Designing a nanobody against an SHSP domain

This site posed a mixed chemical problem. Its strands and neighboring loops placed oily side chains beside charged ones and exposed backbone, so a binder had to cover the first while finding polar partners for the rest. The target was an SHSP (small heat shock protein) domain-containing protein from the TACK group of archaea. All structures and outcomes here came from a structural model, so they are plausible but untested predictions.

Target sequence: MVDQIKLSMDIPGVEKKNLELKVSEKTVIVRASAVIGKRNVHYYRRIDLPVEIDPDSVKARLTAGVLEITARIKPRGFREVTVE

Starting nanobody: QVQLVESGGGSVQAGGSLRLSCAASGYTGSIAAMGWFRQAPGKEREGVAALRVRSGSTYYADSVKGRFTVSLDNAKNTVYLQMNSLKPEDTALYYCAADRVWFENYFGYGQWEYWGQGTQVTVSA

Co-folded model of the target and the binder:
Amino acid sequence: MVDQIKLSMDIPGVEKKNLELKVSEKTVIVRASAVIGKRNVHYYRRIDLPVEIDPDSVKARLTAGVLEITARIKPRGFREVTVE
Amino acid sequence: QVQLVESGGGSVQAGGSLRLSCAASGYTGSIAAMGWFRQAPGKEREGVAALRVRSGSTYYADSVKGRFTVSLDNAKNTVYLQMNSLKPEDTALYYCAADRVWFENYFGYGQWEYWGQGTQVTVSA
């Protein structure tokens, strides 16, 4: 049953307050920063999604430097109908 | 900032084997996925095999299951593709790819961040 996308990205050292996530039906943008040692590290990733999603369904979790994102796939306007 | 260099391509007769290697260099600490794609003449590029670096989980296209094995040597930052029981249909330019993002349920999604130059595999009947 595939009605969600699920993806992850490693962003070690990032705290939630320094993580910005923006989403649309077709795009996820990750912008984040951290200090590792004495260096400032910046993360940027634009992800052009393989399917359209519902932006209001997006959930994100940052645990131990791993960003996990899930979103529901937007239903298509047509449905396949089985003929009996 | 990540460079991928493939090697190991060549010509072989049907039924034969080849092992492709892909050495990764540069800042590889954020790489979540490594994998192999191929493109045959007149066809679209397709995913062949992928590996999630964190877990070692592997994924394969149906056309290569049971014949190809992807593996990673973390100490050398090198991913391998062992190709057994090769068929003429496997003839293609094989690309190593890497990405900072892992898609759990969309194996073969072709917009990965980093790509090697490709290595030719030719399988004669």

Numbering runs sequentially along each chain, without an antibody scheme. Swapped residues always belong to the binder, and the partners they touch belong to the target. The starting nanobody laid CDR3 along the target's Lys6 to Ser8 strand, with further contacts from CDR2. Each variant was made from, and compared with, the best design up to that point, called the working design.

1. Arg54 to Ser in CDR2 came with Val101 to Ser and Phe103 to Leu in CDR3. Arg54 had formed a salt bridge with the target's Asp10, Val101 had touched Leu7, Met9 and Ile47, and Phe103 had covered Leu7, Ile47, Leu49 and Pro50. The variant was predicted to bind much worse and was dropped. Ser54 found no lasting partner, Ser101 hydrogen-bonded to Arg45, and Leu103 met Ile5, Leu7 and Pro50. Losing a charge pair and oily contact together probably explained the decline.

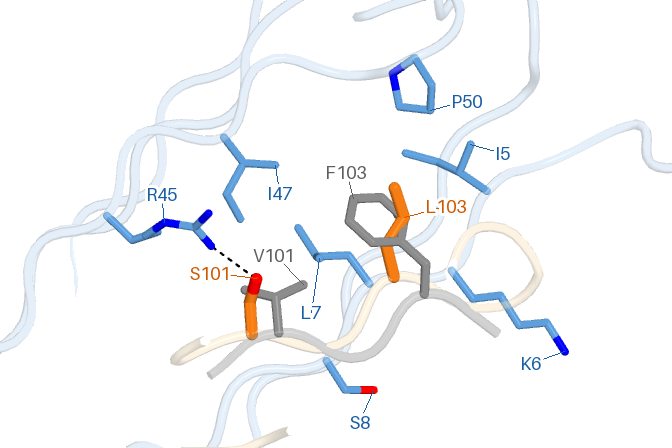
Phe103 to Leu and Val101 to Ser near Ile5, Leu7, Arg45, Ile47 and Pro50, with old side chains gray, new ones orange and target residues blue. Each close-up shows one of several predicted models, with close polar atoms joined by dashes; a bond that most other predictions lack is treated as absent in the text.

2. Three CDR3 swaps were combined: Asp99 to Ser, Phe103 to Ile and Glu104 to Trp. Asp99 had paired with the target's Arg45, Phe103 had covered the oily patch, and Glu104 had lain against Lys6, sharing a backbone hydrogen bond. This set was expected to enhance affinity and became the working design. Ser99 gave up the salt bridge, Ile103 touched Ile5 and Leu7, and Trp104 kept the backbone bond while spreading over Lys6, Leu7 and Ser8. The binder's Gly110 gained a hydrogen bond to Arg45, and its Tyr109 lost one to Asp48. The broad indole may have helped, but the swaps were not separated here.

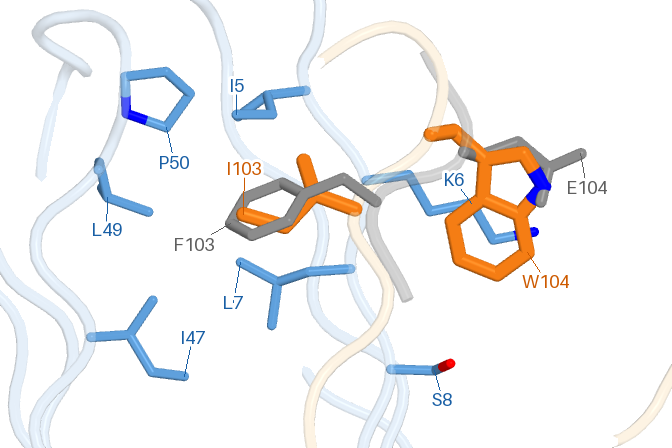
Phe103 to Ile and Glu104 to Trp beside the target's Ile5, Lys6, Leu7 and Ser8.

3. Arg54 to Asn alone changed the partner of the target's Asp10. Much worse binding was predicted, so arginine stayed. Asn54 still hydrogen-bonded to Asp10, which suggested that a short, neutral side chain could not replace arginine's charge or reach.

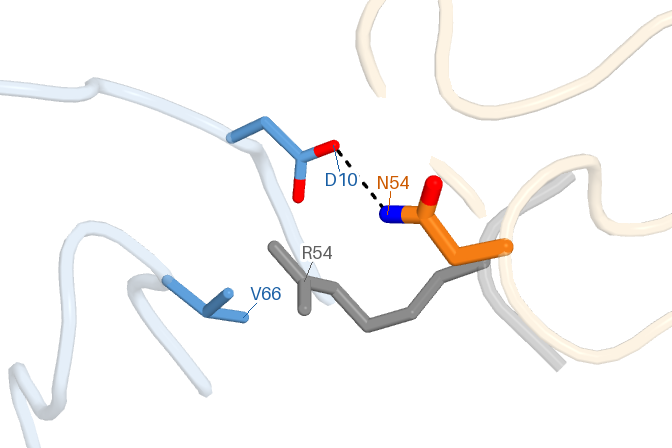
Arg54 to Asn near the target's Asp10 and Val66.

4. Arg54 to Lys was joined by Gly108 to Tyr and Glu113 to Ile in CDR3. Arg54 had paired with Asp10, Gly108 had grazed Pro50, and Glu113 had formed a salt bridge with Arg45. The trio was expected to reduce affinity sharply and was set aside. The model could not place it reliably. Lysine kept the positive charge, but with two other swaps present, its adequacy remained unknown.

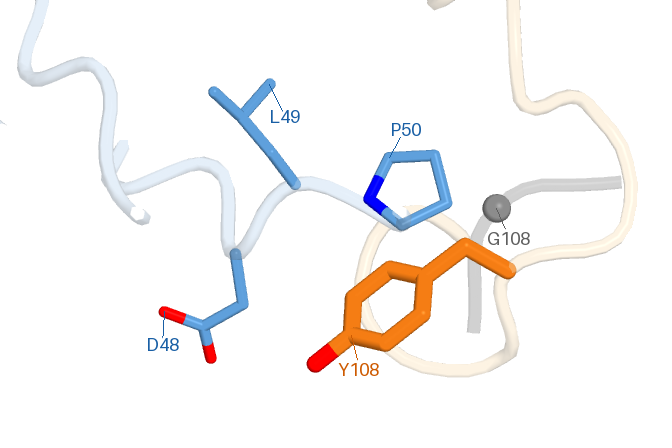
Gly108 to Tyr, overlaid on the earlier pose, near the target's Asp48, Leu49 and Pro50.

5. Arg54 to Ser, Tyr106 to Phe and Gly110 to Asn altered the Asp10 salt bridge, a CDR3 ring resting on Ile5, Pro50 and Val51, and a backbone bond to Arg45. This variant was predicted to bind far worse and was discarded. No dependable pose emerged. Losing arginine might have been enough, so little could be inferred about the tyrosine's hydroxyl.

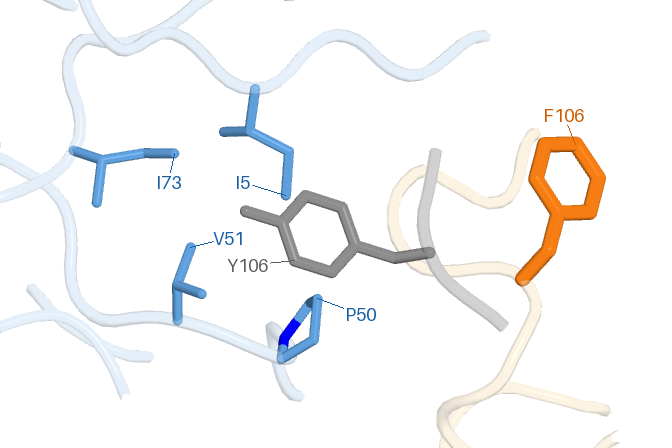
Tyr106 to Phe, overlaid on the earlier pose, among the target's Ile5, Pro50, Val51 and Ile73.

6. Gly110 to Ser added a small side chain where the binder's backbone had bonded to Arg45. The result was predicted to bind better, and it became the working design. Ser110 lay against the target's Asp48 and hydrogen-bonded to its backbone. Satisfying that exposed polar group probably helped, and serine may also have steadied the loop.

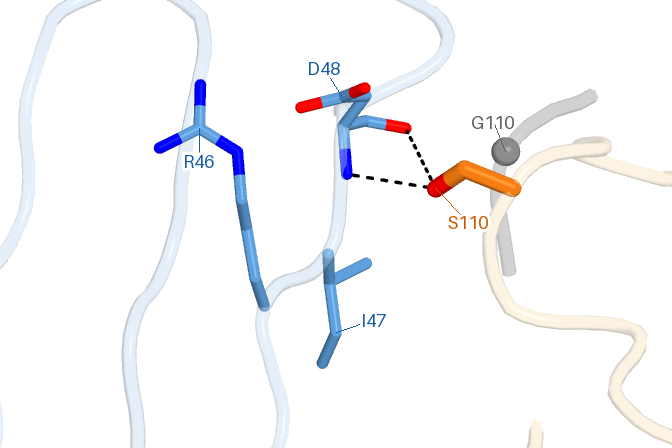
Gly110 to Ser beside the target's Arg46, Ile47 and Asp48.

7. Arg54 to Leu, Ile103 to Val and Ser110 to Asp changed the residues facing Asp10, the Ile5 and Leu7 pair, and Asp48, respectively. A large reduction in affinity was expected, and none was kept. The binder's placement was uncertain. Possible causes included the missing positive charge, a shorter oily side chain and a new carboxylate near Asp48.

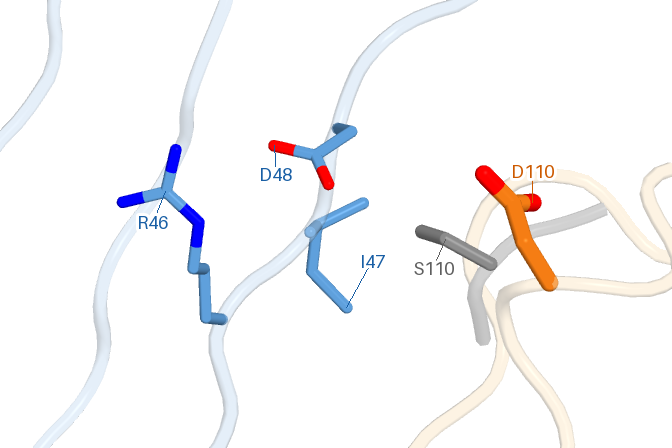
Ser110 to Asp near the target's Arg46, Ile47 and Asp48.

8. Ile103 to Phe and Trp104 to Glu restored two starting residues, alongside Gly108 to Pro. Ile103 had touched Ile5 and Leu7, Trp104 had covered Lys6 through Ser8, and Gly108 had skimmed Pro50. Predicted to bind much worse, the variant was dropped. Phe103 reached additionally to Ile47, Leu49 and Pro50, but Glu104 touched only Lys6, and Pro108 added little. The binder's Gln111 took over the Asp48 contacts from Ser110. Wider coverage at 103 apparently could not offset losing tryptophan, stiffening the loop, or both.

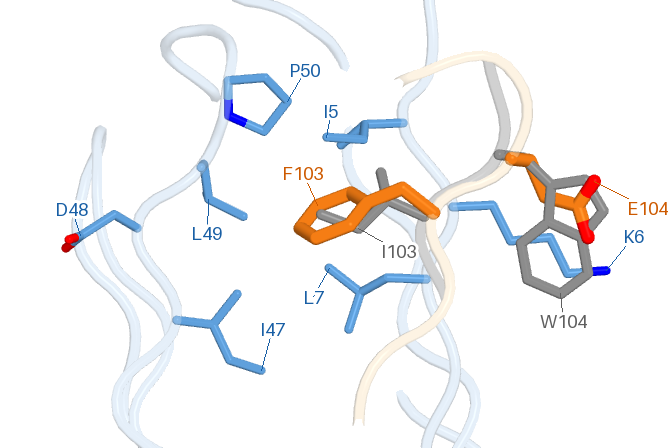
Ile103 to Phe and Trp104 to Glu with the target's Ile5, Lys6, Leu7, Ile47, Leu49 and Pro50.

9. Tyr106 to Phe, Ser110 to Gly and Glu113 to Gly trimmed side chains that had met the Ile5, Pro50 and Val51 cluster, Asp48 and Arg45, respectively. These swaps were expected to reduce affinity greatly and were not retained. The model settled on no trustworthy arrangement. Lost polar contacts and a floppier CDR3 were both plausible causes.

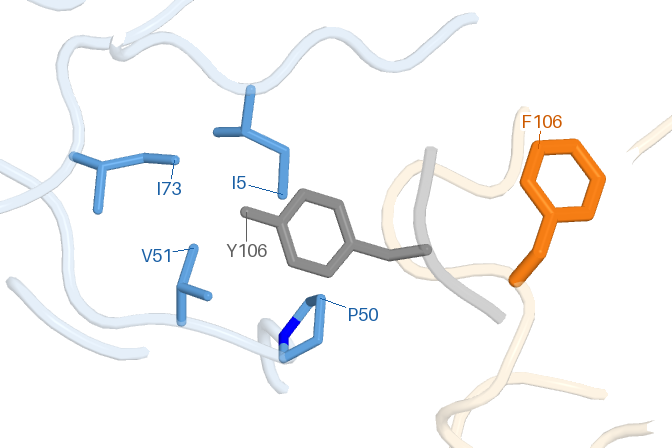
Tyr106 to Phe, overlaid on the earlier pose, with the target's Ile5, Pro50, Val51 and Ile73.

10. Ile103 to Leu and Trp104 to Leu changed the pair covering Ile5 through Ser8, while Ser110 to Arg changed the partner of Asp48. The prediction was for far worse binding, so the working design stood. Without a reliable pose, no swap could be singled out, although leucine at 104 offered less surface than tryptophan.

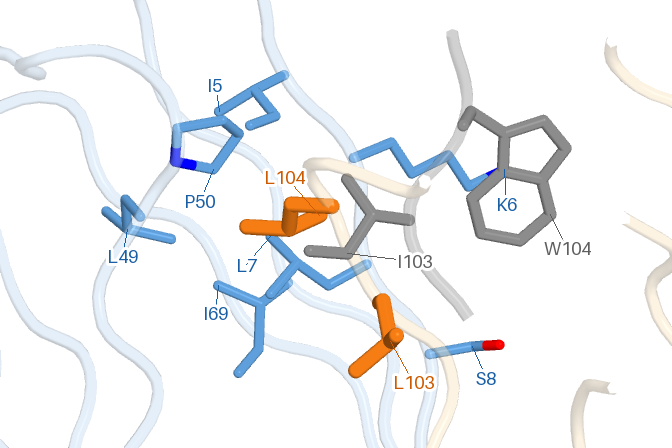
Trp104 to Leu and Ile103 to Leu, overlaid on the earlier pose, near the target's Ile5, Lys6, Leu7 and Ser8.

11. Gly108 to Tyr, Ser110 to Tyr and Gln111 to Pro reworked a stretch of CDR3 that had brushed Pro50 and hydrogen-bonded to Asp48 and Arg45. It was predicted to bind worse and was left behind. Tyr108 had no consistent partner, Tyr110 only grazed Asp48, and Pro111 rested against Asp48. The added bulk seemingly did not repay the lost hydrogen bonds.

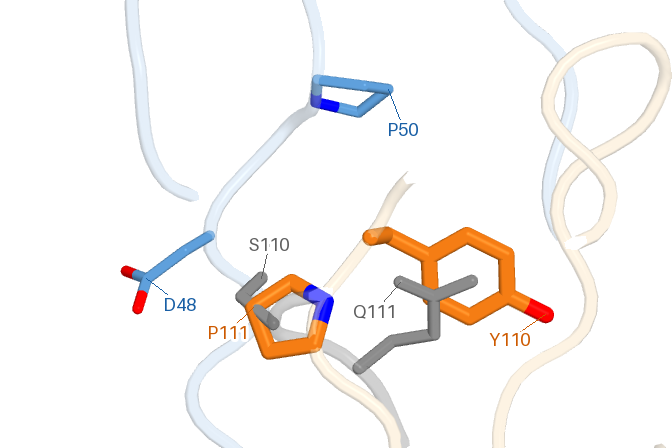
Ser110 to Tyr and Gln111 to Pro near the target's Asp48 and Pro50, with the old binder overlaid on the new pose.

12. Arg52 to Ile in CDR2 accompanied Trp102 to Thr and Gly108 to Ser. Arg52 and Gly108 had lightly touched Ser8 and Pro50, respectively, and Trp102 had paired its backbone with Ser8. Affinity was expected to fall steeply, and the variant was discarded. Its position on the target was unresolved. Threonine could in principle make the same backbone bond, so the earlier contacts did not explain the loss.

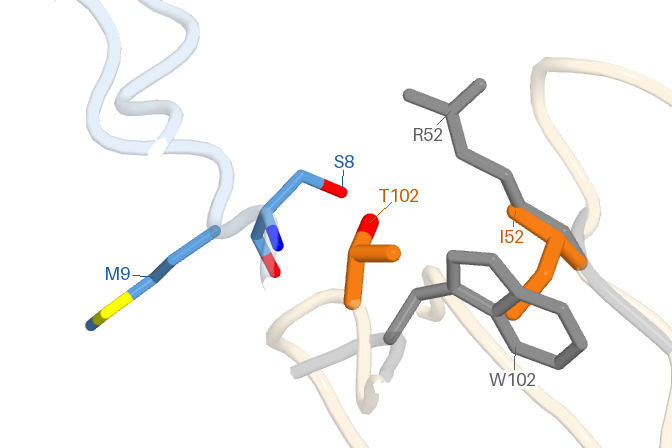
Trp102 to Thr and Arg52 to Ile, overlaid on the earlier pose, beside the target's Ser8 and Met9.

13. Val101 to Leu, Trp102 to Tyr and Ile103 to Thr changed consecutive residues that had bonded to Ser8 and covered Ile5, Leu7, Met9 and Ile47. This combination was predicted to bind far worse and was not kept. No convincing complex was found. Leucine may have fitted poorly, or threonine may have been too polar for its oily neighbors.

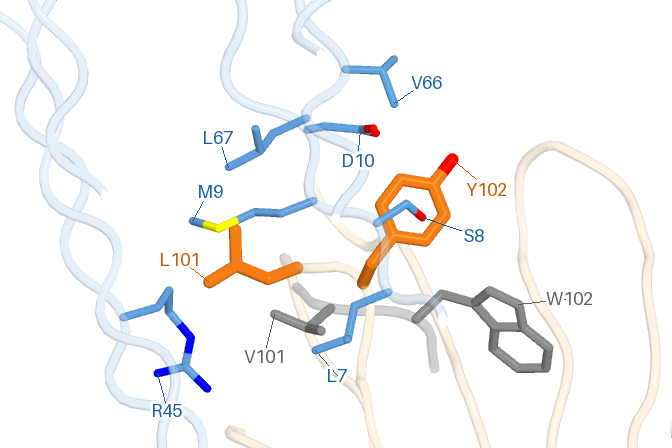
Val101 to Leu and Trp102 to Tyr, overlaid on the earlier pose, near the target's Leu7, Ser8, Met9 and Arg45.

14. Trp104 to Ala alone removed the ring lying over Lys6, Leu7 and Ser8. The swap was expected to reduce affinity markedly, so tryptophan stayed. Ala104 kept the backbone bond to Lys6 but lost the packing, while the binder's Ile103 gained contact with Pro50. Since the strand pairing survived, the side chain itself appeared to matter.

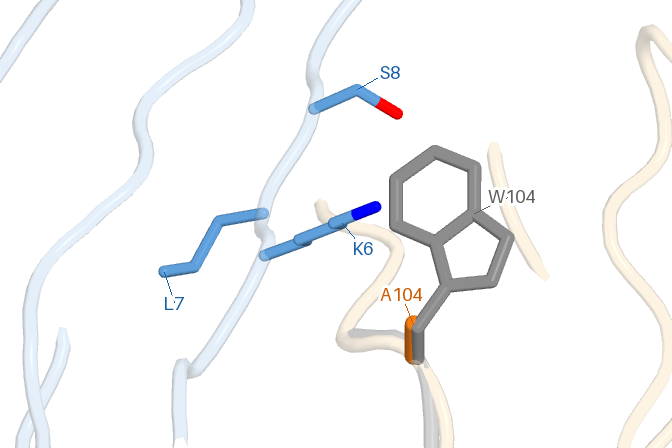
Trp104 to Ala over the target's Lys6, Leu7 and Ser8.

15. Arg54 to Val, Tyr106 to Pro and Gly108 to Tyr replaced the partner of Asp10, the ring on Ile5, Pro50 and Val51, and a glycine at the rim of Pro50. Much worse binding was predicted, and the swaps were dropped. The pose was unreliable, perhaps because two separate anchors had gone at once.

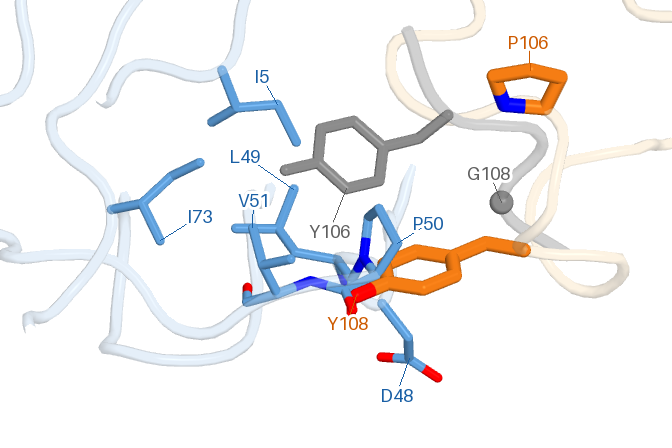
Tyr106 to Pro and Gly108 to Tyr, overlaid on the earlier pose, near the target's Ile5, Asp48, Pro50 and Val51.

16. Gly29 to Ser in CDR1 was combined with Trp104 to Asp and Ser110 to Gln. Gly29 had made no lasting contact, Trp104 had covered Lys6 through Ser8, and Ser110 had bonded to Asp48. The variant was predicted to bind far worse and was set aside. It could not be placed with confidence. Given the alanine result, losing the indole was the likeliest cause.

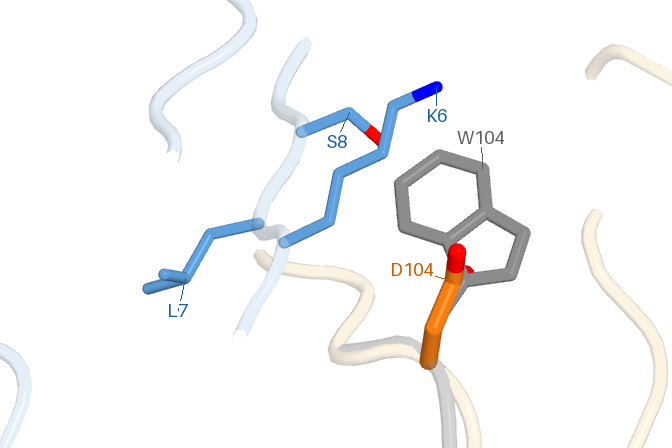
Trp104 to Asp beside the target's Lys6, Leu7 and Ser8.

17. Ala32 to Ser in CDR1 came with Arg100 to Trp and Ser110 to Arg in CDR3. Ala32 had lacked a regular partner, Arg100 had brushed Ser8, Met9 and Asp10, and Ser110 had bonded to Asp48. Together they were expected to enhance affinity, giving a new working design. Ser32 hydrogen-bonded to the backbone of Asp10, and Trp100 lay against Arg45. Arg110 made no sustained contact, but the binder's Gln111 traded its Arg45 bond for one to the Asp48 backbone and touched Pro50. An aromatic ring plausibly suited Arg45 better than another positive charge, though no swap was isolated.

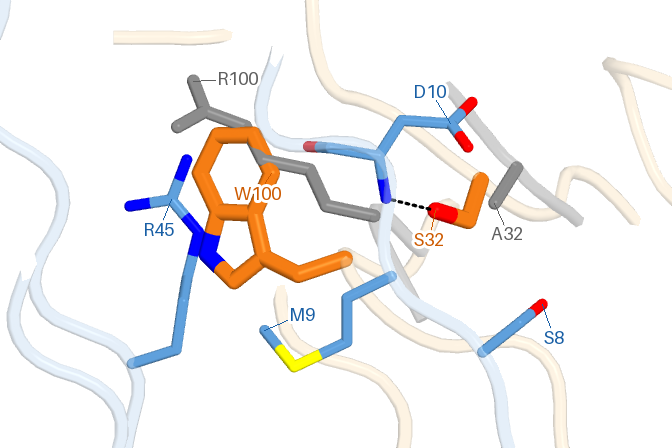
Arg100 to Trp and Ala32 to Ser with the target's Ser8, Met9, Asp10 and Arg45.

That variant was the best overall, with a confidently modelled interface, and was predicted to bind far better than the start. It carried Ser32, Ser99, Trp100, Ile103, Trp104 and Arg110.

Final nanobody: QVQLVESGGGSVQAGGSLRLSCAASGYTGSISAMGWFRQAPGKEREGVAALRVRSGSTYYADSVKGRFTVSLDNAKNTVYLQMNSLKPEDTALYYCAASWVWIWNYFGYRQWEYWGQGTQVTVSA

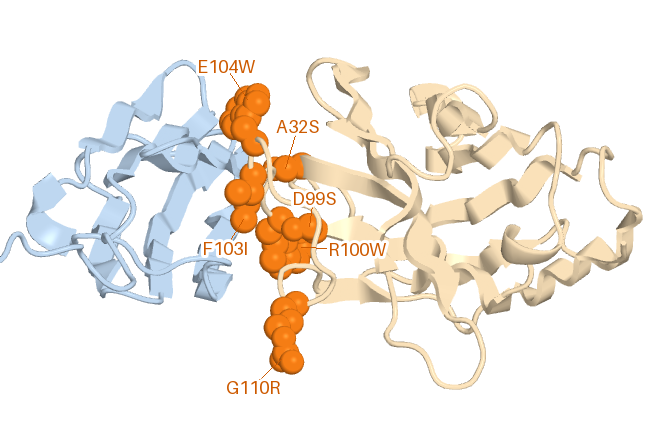
The whole final complex, with the target pale blue, the binder pale orange and side chains that differ from the start as orange spheres.

The predictions favored a CDR3 that paired its backbone with the target's Ser8 and Lys6 through positions 102 and 104. A large aromatic at 104 had direct support from a single swap. Hydrophobic residues at 101, 103 and 106 covered the target's Ile5, Leu7, Met9, Ile47, Pro50 and Val51, although their exact requirements were never tested separately.

Around that core, the model favored arginine at 54, since every variant replacing it fared much worse. In the final complex it touched the target's Val66 without the Asp10 salt bridge, so reach may have mattered as well as charge. The best design also placed an aromatic at 100 against Arg45, hydrogen-bonded to Ser8 through Arg52, and supplied polar partners for the backbones of Asp10 and Asp48, from Ser32 and from Gln111 (earlier Ser110).

On these predictions, the changes to avoid were shrinking Trp104 and replacing Arg54. Polar residues at 101 or 103 and prolines in CDR3 also looked unfavorable, but they appeared only in combination with other swaps.